The target is a bacterial clan AA aspartic protease.

Target sequence: MGIVYSKILLKNPRLPHLAVEIDALADTGSLYLCIPKHICAKLQLDVIGEKELLLADSSVGKLPYAGPIELRFKNRVAFTGAVVLGDEVLIGAIPMEDMDLVIVPRTRTLDVNPASPDIARAILKQNRITYLVQNSEVAQ

Starting nanobody, numbered sequentially along the chain: EVQLVESGGGLVQAGESLRLSCAASGSISGADAVGWYRQPPGKQREGVAAIFPGDIKYYAESVKGRFAISKANAKNTVYLQMNSLRPEDTAVYYCKVLIGDRLYWGQGTQVTVSS

Backbone model:
């Protein structure tokens, strides 16, 4: 998989004049929206918790979780938090699922899923669409 | 692990109120976010209201002052009080919970506001 960057908008929904448009790395190897300290500071985000993450050196790190954030990409929006980590903005699996985004490998782009009209089917764990079904009892 | 079931939708006339409920099958007290999204007919899903840790609440501009989000942790339930409903509030309303590194959605409840 090649490197995929896309322009996104990050806003502080509590202070809406604080917004930044920035390139973000689409990273399916990460769970969270991740933002650098300087972006967190620029948006004046509050630290609202901590996340324990498995880091690249196999250690477990406790990292600040900041928010709330209004994340926008094309016609999609998510209200979420972000792990304060690293030196560039990363869009991991959770924000991509929240906004129903896909990576298009041929063009190396992040895009909205044009064919998913039923958000419940795309997200529910009982389905075999693209997600692991753990305890689904329903054939749907 | 967490199932979300929305209820309280229906057909109402403009100016009336509805209260939506989202019952979770497990604890939501440690959630990173709980909230409501809606999908109007022929449009993309949009955010309506959310609660973050510390009881920090957010509302979309189109519903601010008319809608109120709350949660009852003891009942594992998220509520959306919708007042002064307008036809543009017509949508399927979805509950969302981000907890335990997982994102959960309900199946949605229909709200239809007639003029």
């Amino acid at each position: 998989m090649g490197i995929v960057y896309s322009k996104i908008l990050l806003k502080n929904p509590r202070l809406p004049h604080l917004a930044v448009e920035i390139d973000a790395l689409a990273d399916t190897g990460s769970l969270y929206l991740c933002i650098p300290k300087h972006i967190c500071a620029k948006l004046q985000l509050d630290v609202i918790g901590e996340k324990e993450l498995l880091l690249a050196d196999s250690s477990v790190g406790k990292l600040p979780y900041a928010g709330p954030i209004e994340l926008r990409f094309k016609n999609r929006v998510a209200f979420t938090g972000a792990v304060v980590l690293g030196d560039e903005v990363l869009i991991g699996a959770i924000p991509m699922e929240d906004m129903d985004l896909v990576i298009v490998p041929r063009t190396r782009t992040l895009d909205v899923n044009p064919a998913s009209p039923d958000i419940a089917r795309a997200i529910l764990k009982q389905n075999r669409i693209t997600y692991l079904v753990q305890n689904s009892e329903v054939a749907q | 692990e967490v199932q979300l079931v929305e209820s309280g939708g229906g057909l109402v006339q403009a100016g009336e109120s509805l209260r939506l409920s989202c019952a979770a099958s497990g604890s939501i007290s440690g959630a990173d976010a709980v909230g409501w999204y809606r999908q109007p007919p022929g449009k993309q899903r949009e955010g309506v209201a959310a609660i973050f840790p510390g009881d920090i609440k957010y509302y979309a501009e189109s519903v601010k002052g008319r809608f109120a989000i709350s949660k009852a942790n003891a009942k594992n339930t998220v509520y959306l009080q919708m007042n002064s409903l307008r036809p543009e509030d017509t949508a399927v309303y979805y509950c969302k919970v981000l907890i335990g590194d997982r994102l959960y959605w309900g199946q949605g409840t229909q709200v239809t506001v007639s003029s």

Nothing here was assayed: all structures and effects on binding are a model's predictions.

What happens when the binder takes Y58L, D101G and R102H? Y58, in CDR2, rests against target P13 and F79 and hydrogen-bonds to E70. In CDR3, D101 engages target Y32 and K51, while R102 has no steady partner. The step is predicted to be advantageous and becomes the parent sequence. G101 loses the salt bridge to target K51, but L58 trades target E70 for R14 and P68. That broader packing may outweigh the lost polar contacts.

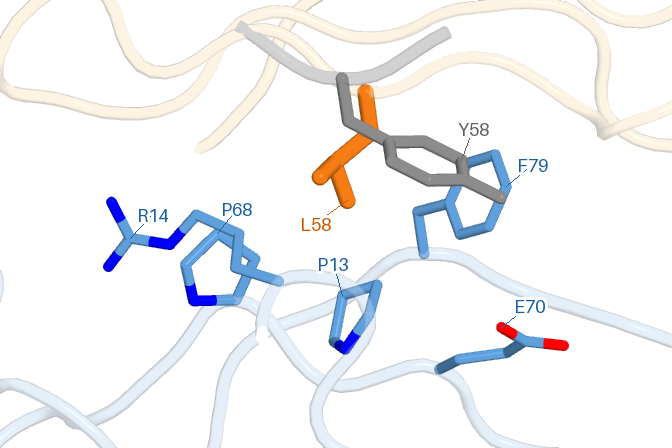
Y58L beside target P13, R14, P68, E70 and F79, with the old side chain gray, the new one orange and target residues blue. These views use one predicted model apiece and draw its polar contacts as dashes; the text counts only contacts that most of the models share.

How do D32Y, A50S, I56R and Y59R fare? D32, in CDR1, forms a salt bridge with target K51 and touches Y65. In CDR2, A50 grazes target F79, I56 meets target R14 and P68, and Y59 is unengaged. The variant ranks far worse. It cannot be placed reliably, but removing a salt bridge and putting arginine near target R14 are plausible costs.

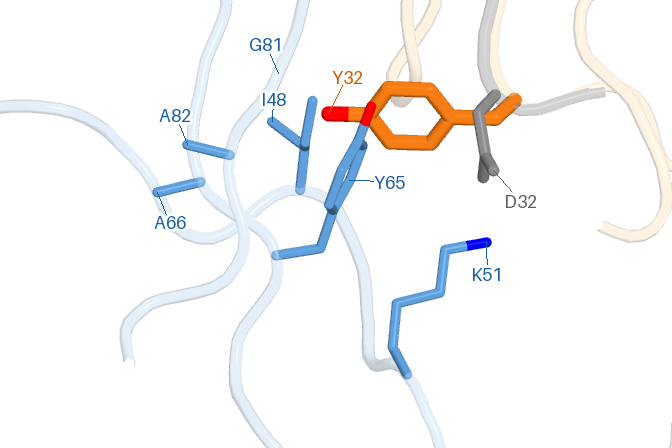
D32Y overlaid on the parent pose, with target I48, K51, Y65, A66, G81 and A82.

What about A50P, Y59K, L98Y and Y104D? Only L98, in CDR3, has a firm contact, with target I94. The predicted loss is large, and the binding geometry is uncertain. Proline may distort the binder's strand, or tyrosine may crowd the space leucine fills.

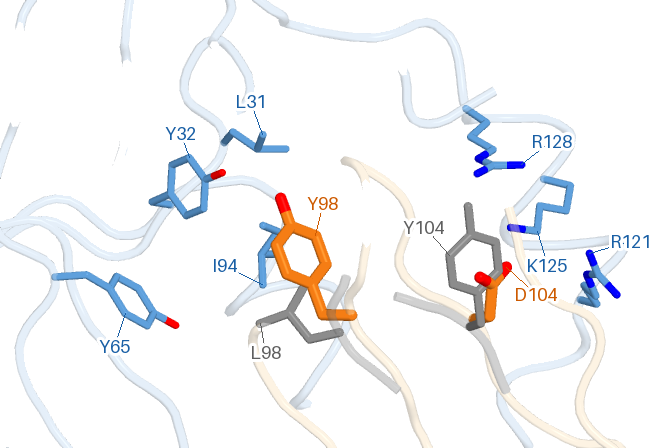
L98Y and Y104D overlaid on the parent pose, with target L31, Y32, Y65, I94, R121, K125 and R128.

What comes of shrinking CDR2 side chains with F52S, I56S and L58V? F52 lies across target I48, P68, F79 and T80, and binder I56 and L58 share the edge of that patch. The result ranks far worse. In a shifted pose, V58 keeps leucine's partners, but both serines only brush the target, probably leaving a largely nonpolar surface poorly covered.

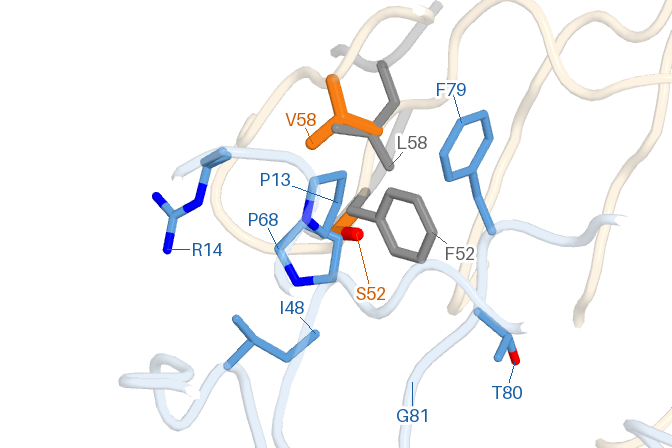
L58V and F52S with target P13, R14, I48, P68, F79, T80 and G81.

Do F52T, I56Q and H102V behave differently? Again the binder's F52 and I56 contacts around target P68 are at stake, while H102 has no lasting contact. This too is predicted to be very damaging. No dependable pose emerges, though the result fits a preference for hydrophobic side chains at 52 and 56.

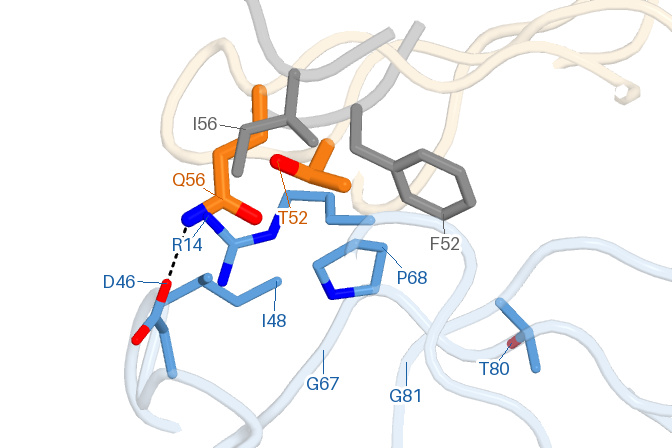
F52T and I56Q with target R14, D46, I48, G67, P68, T80 and G81.

Where do P53N, L98T, G100S and H102K lead? P53, in CDR2, touches target I48 and L98 touches target I94; the others are unengaged. The step brings a large predicted loss. N53 adds a hydrogen bond to the backbone of target I48, and framework Q39 reaches target I119. However, T98 leaves target I94, D32 leaves target Y65 and F52 leaves target I48. The new contacts apparently cannot repay the lost packing.

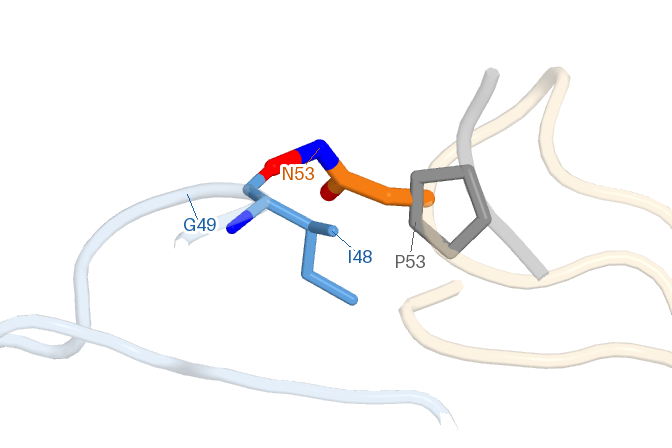
P53N with target I48 and G49.

What if G54L and K57T in CDR2 are combined with H102R? None of the old residues touches the target consistently. The variant ranks better and becomes the parent sequence. The pose shifts and L54 settles against target I48, while T57 and R102 remain without partners. Extra hydrophobic cover is the likeliest explanation, though G54L is not tested alone.

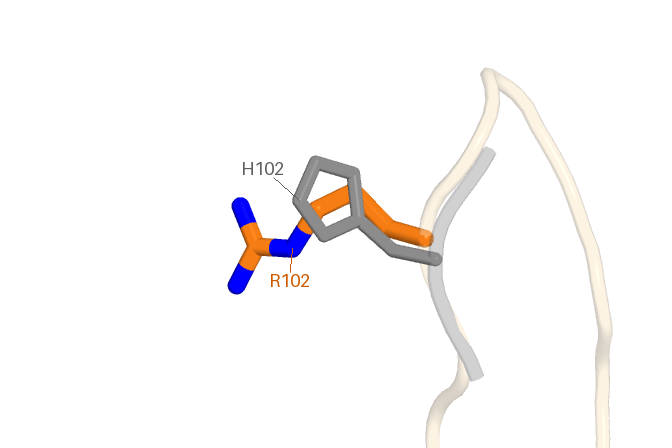
H102R with the old binder overlaid on the new pose and no target residue near enough to draw.

How does this parent respond to D32Q, P53L and I56L? D32 pairs with target K51, P53 rests on target I48, and I56 meets target R14 and P68. It ranks far worse, with no trustworthy pose. Lost charge, a less rigid loop or altered branching at 56 could each contribute.

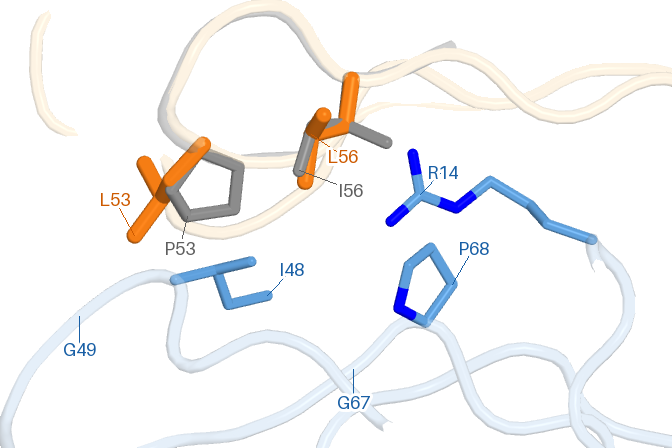
I56L and P53L overlaid on the parent pose, with target R14, I48, G49, G67 and P68.

What is the effect of F52V, I56E and G101V? F52 and I56 cover the patch around target P68, while G101 skims target L31, Y32 and I94. A large loss is predicted. The new contacts are unresolved, but removing an aromatic ring and adding a charge would be expected to suit that patch poorly.

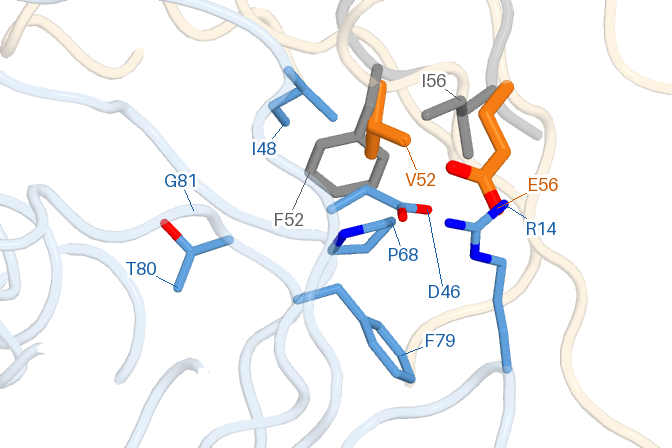
F52V and I56E overlaid on the parent pose, with target R14, D46, I48, P68, F79, T80 and G81.

And the chemically conservative L58F, K96R and L103I? L58 now touches target P13, P68 and F79. In CDR3, K96 pairs with target D98, and L103 lies against E97 and D98 on the same target helix. The step ranks worse. As the pose moves, R96 keeps the salt bridge and I103 adds target I94, but F58 loses target P68. A ring may fit less well at 58.

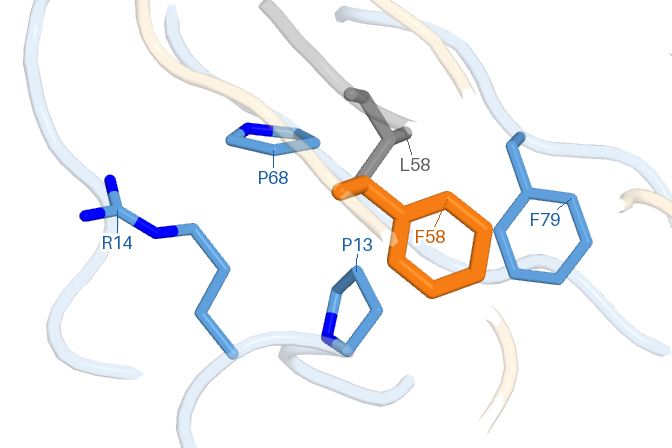
L58F with target P13, R14, P68 and F79.

What do I56L, L58Y and I99A bring? I56 and L58 both touch target P68, whereas I99, in CDR3, has no steady partner. The combination is predicted to be damaging. The binder shifts, L56 exchanges target R14 and P68 for D46, and Y58 keeps only target P13 and F79. Withdrawing both side chains from target P68 is a likely cost.

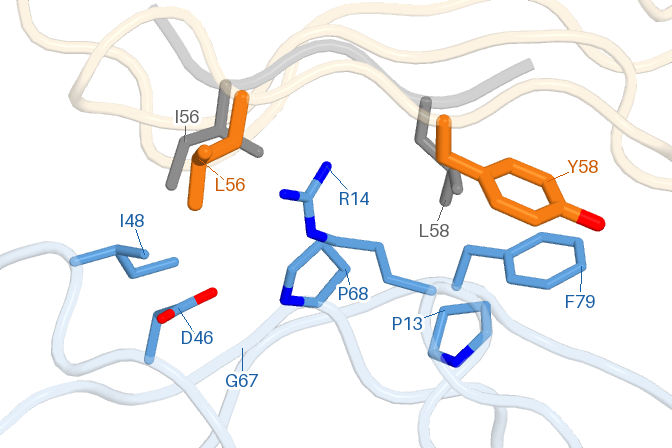
L58Y and I56L with target P13, R14, D46, I48, G67, P68 and F79.

How about A33I, L58A, G100D and G101D? A33, in CDR1, and G100 are unengaged, L58 meets target P13, P68 and F79, and G101 makes only glancing contact. This is a predicted gain, carried forward as the parent sequence. I33 reaches target T80, and A58 retains leucine's partners. The restored D101 touches target L31, hydrogen-bonds to Y32 and forms a salt bridge with K51, while D100 stays free. In the shifted pose, binder Y37, A50 and K64 engage target A78, F79 and the P13 backbone, respectively. The small alanine may let the binder seat more closely, but no substitution can be credited alone.

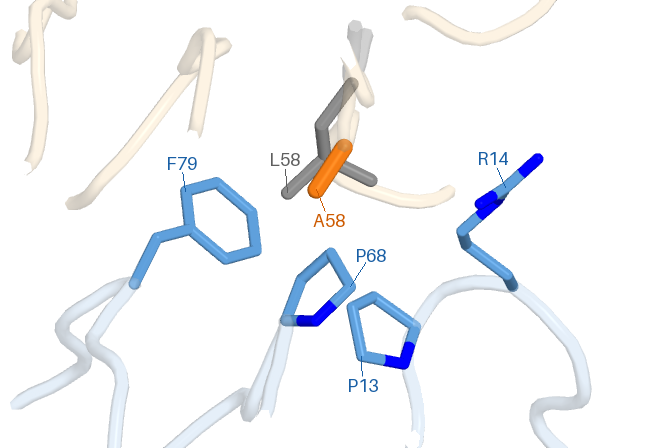
L58A with target P13, R14, P68 and F79.

What follows from A50M, L54D and I56D? A50 touches target F79, L54 covers target I48, and I56 meets target R14 and P68. The design ranks far worse. M50 keeps its partner, but D54 disengages. D56 gains a salt bridge to target R14, yet leaves P68 and sits near the target's like-charged D46. Binder K64 and L103 also lose contacts. Repulsion and lost packing probably outweigh the new charge pair.

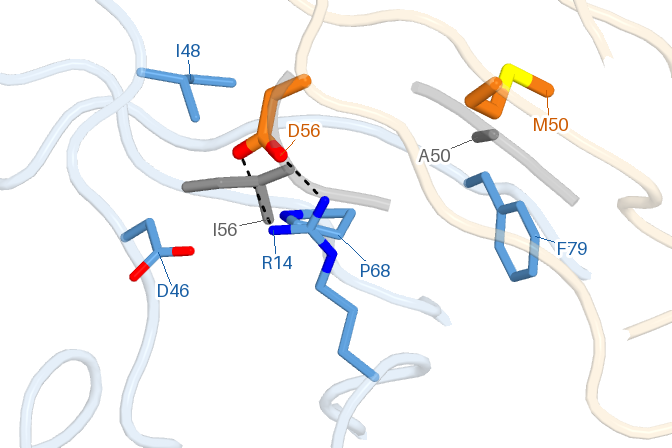
I56D and A50M with target R14, D46, I48, P68 and F79.

How do D32S, I33F, L98I and L103Y compare? D32 engages target K51 and Y65, I33 touches target T80, and both leucines lie on the target helix bearing I94. They bring a predicted loss. S32 holds target K51 by just a hydrogen bond, and F33 moves onto target F79 as binder A50 leaves it. I98 keeps its partner, and Y103 swaps target D98 for Q126. The shifted pose adds contacts through binder Y37, R45 and G47, apparently too little to offset the lost salt bridge and rearranged packing.

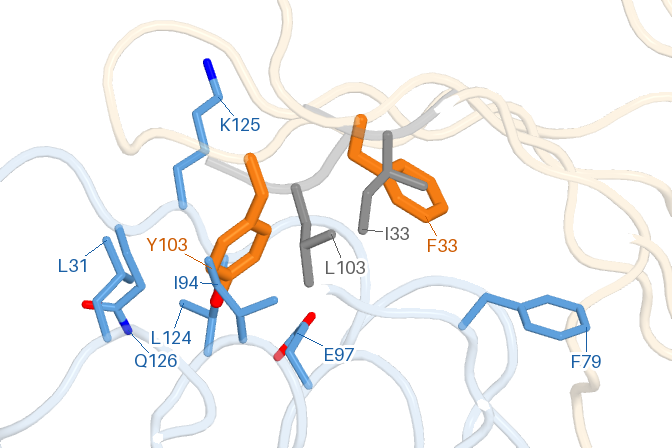
L103Y and I33F with target L31, F79, I94, E97, L124, K125 and Q126.

What happens with I33V, A58Y, L98N and I99L? I33 touches target T80, A58 sits by target P13, P68 and F79, L98 meets target I94, and I99 is free. The step is predicted to be strongly damaging. Y58 hydrogen-bonds to target E70 but loses P68, V33 and N98 make only faint contact, and L99 stays unengaged. The pose moves, costing D101 its salt bridge and packing on target Y32, and K64 its hydrogen bond. Bulk at 58 and thinner packing elsewhere may together unseat the binder.

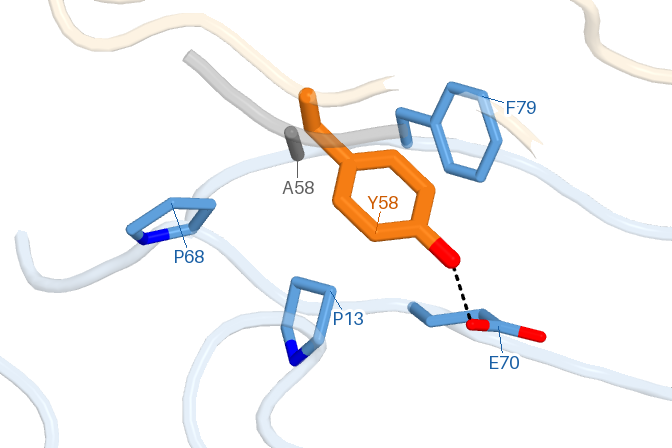
A58Y with target P13, P68, E70 and F79.

The best design overall carries A33I, G54L, K57T, Y58A and G100D, with positions 101 and 102 back at their starting residues. It ranks far better than the start, and its interface is predicted with confidence.

Its sequence: EVQLVESGGGLVQAGESLRLSCAASGSISGADIVGWYRQPPGKQREGVAAIFPLDITAYAESVKGRFAISKANAKNTVYLQMNSLRPEDTAVYYCKVLIDDRLYWGQGTQVTVSS

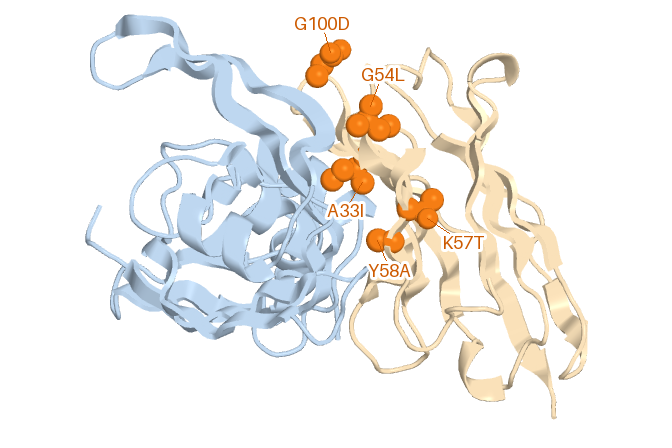
The whole final complex, with the target pale blue, the binder pale orange and side chains that differ from the start as orange spheres.

Against this target, the predictions favor hydrophobic cover over the patch formed by I48, P68, F79 and T80. The binder supplies it with aromatic F52, surrounded by I33, P53, L54 and I56, with small side chains at 50 and 58. Binder L98 and L103 add aliphatic packing on the target helix at I94. Complementary charges flank these surfaces: binder D32 and D101 face target K51, and binder K96 faces target D98. D101 looks negotiable, since glycine also appears there in improved designs.

The predictions disfavor shrinking F52, placing polar side chains at 54, 56 or 98, removing the charge at 32, and putting an aromatic ring at 58. Even leucine at 56 appears only in worse designs. Because substitutions always come in groups, these preferences are inferences, but they suggest that a new hydrogen bond or salt bridge here seldom repays lost nonpolar packing.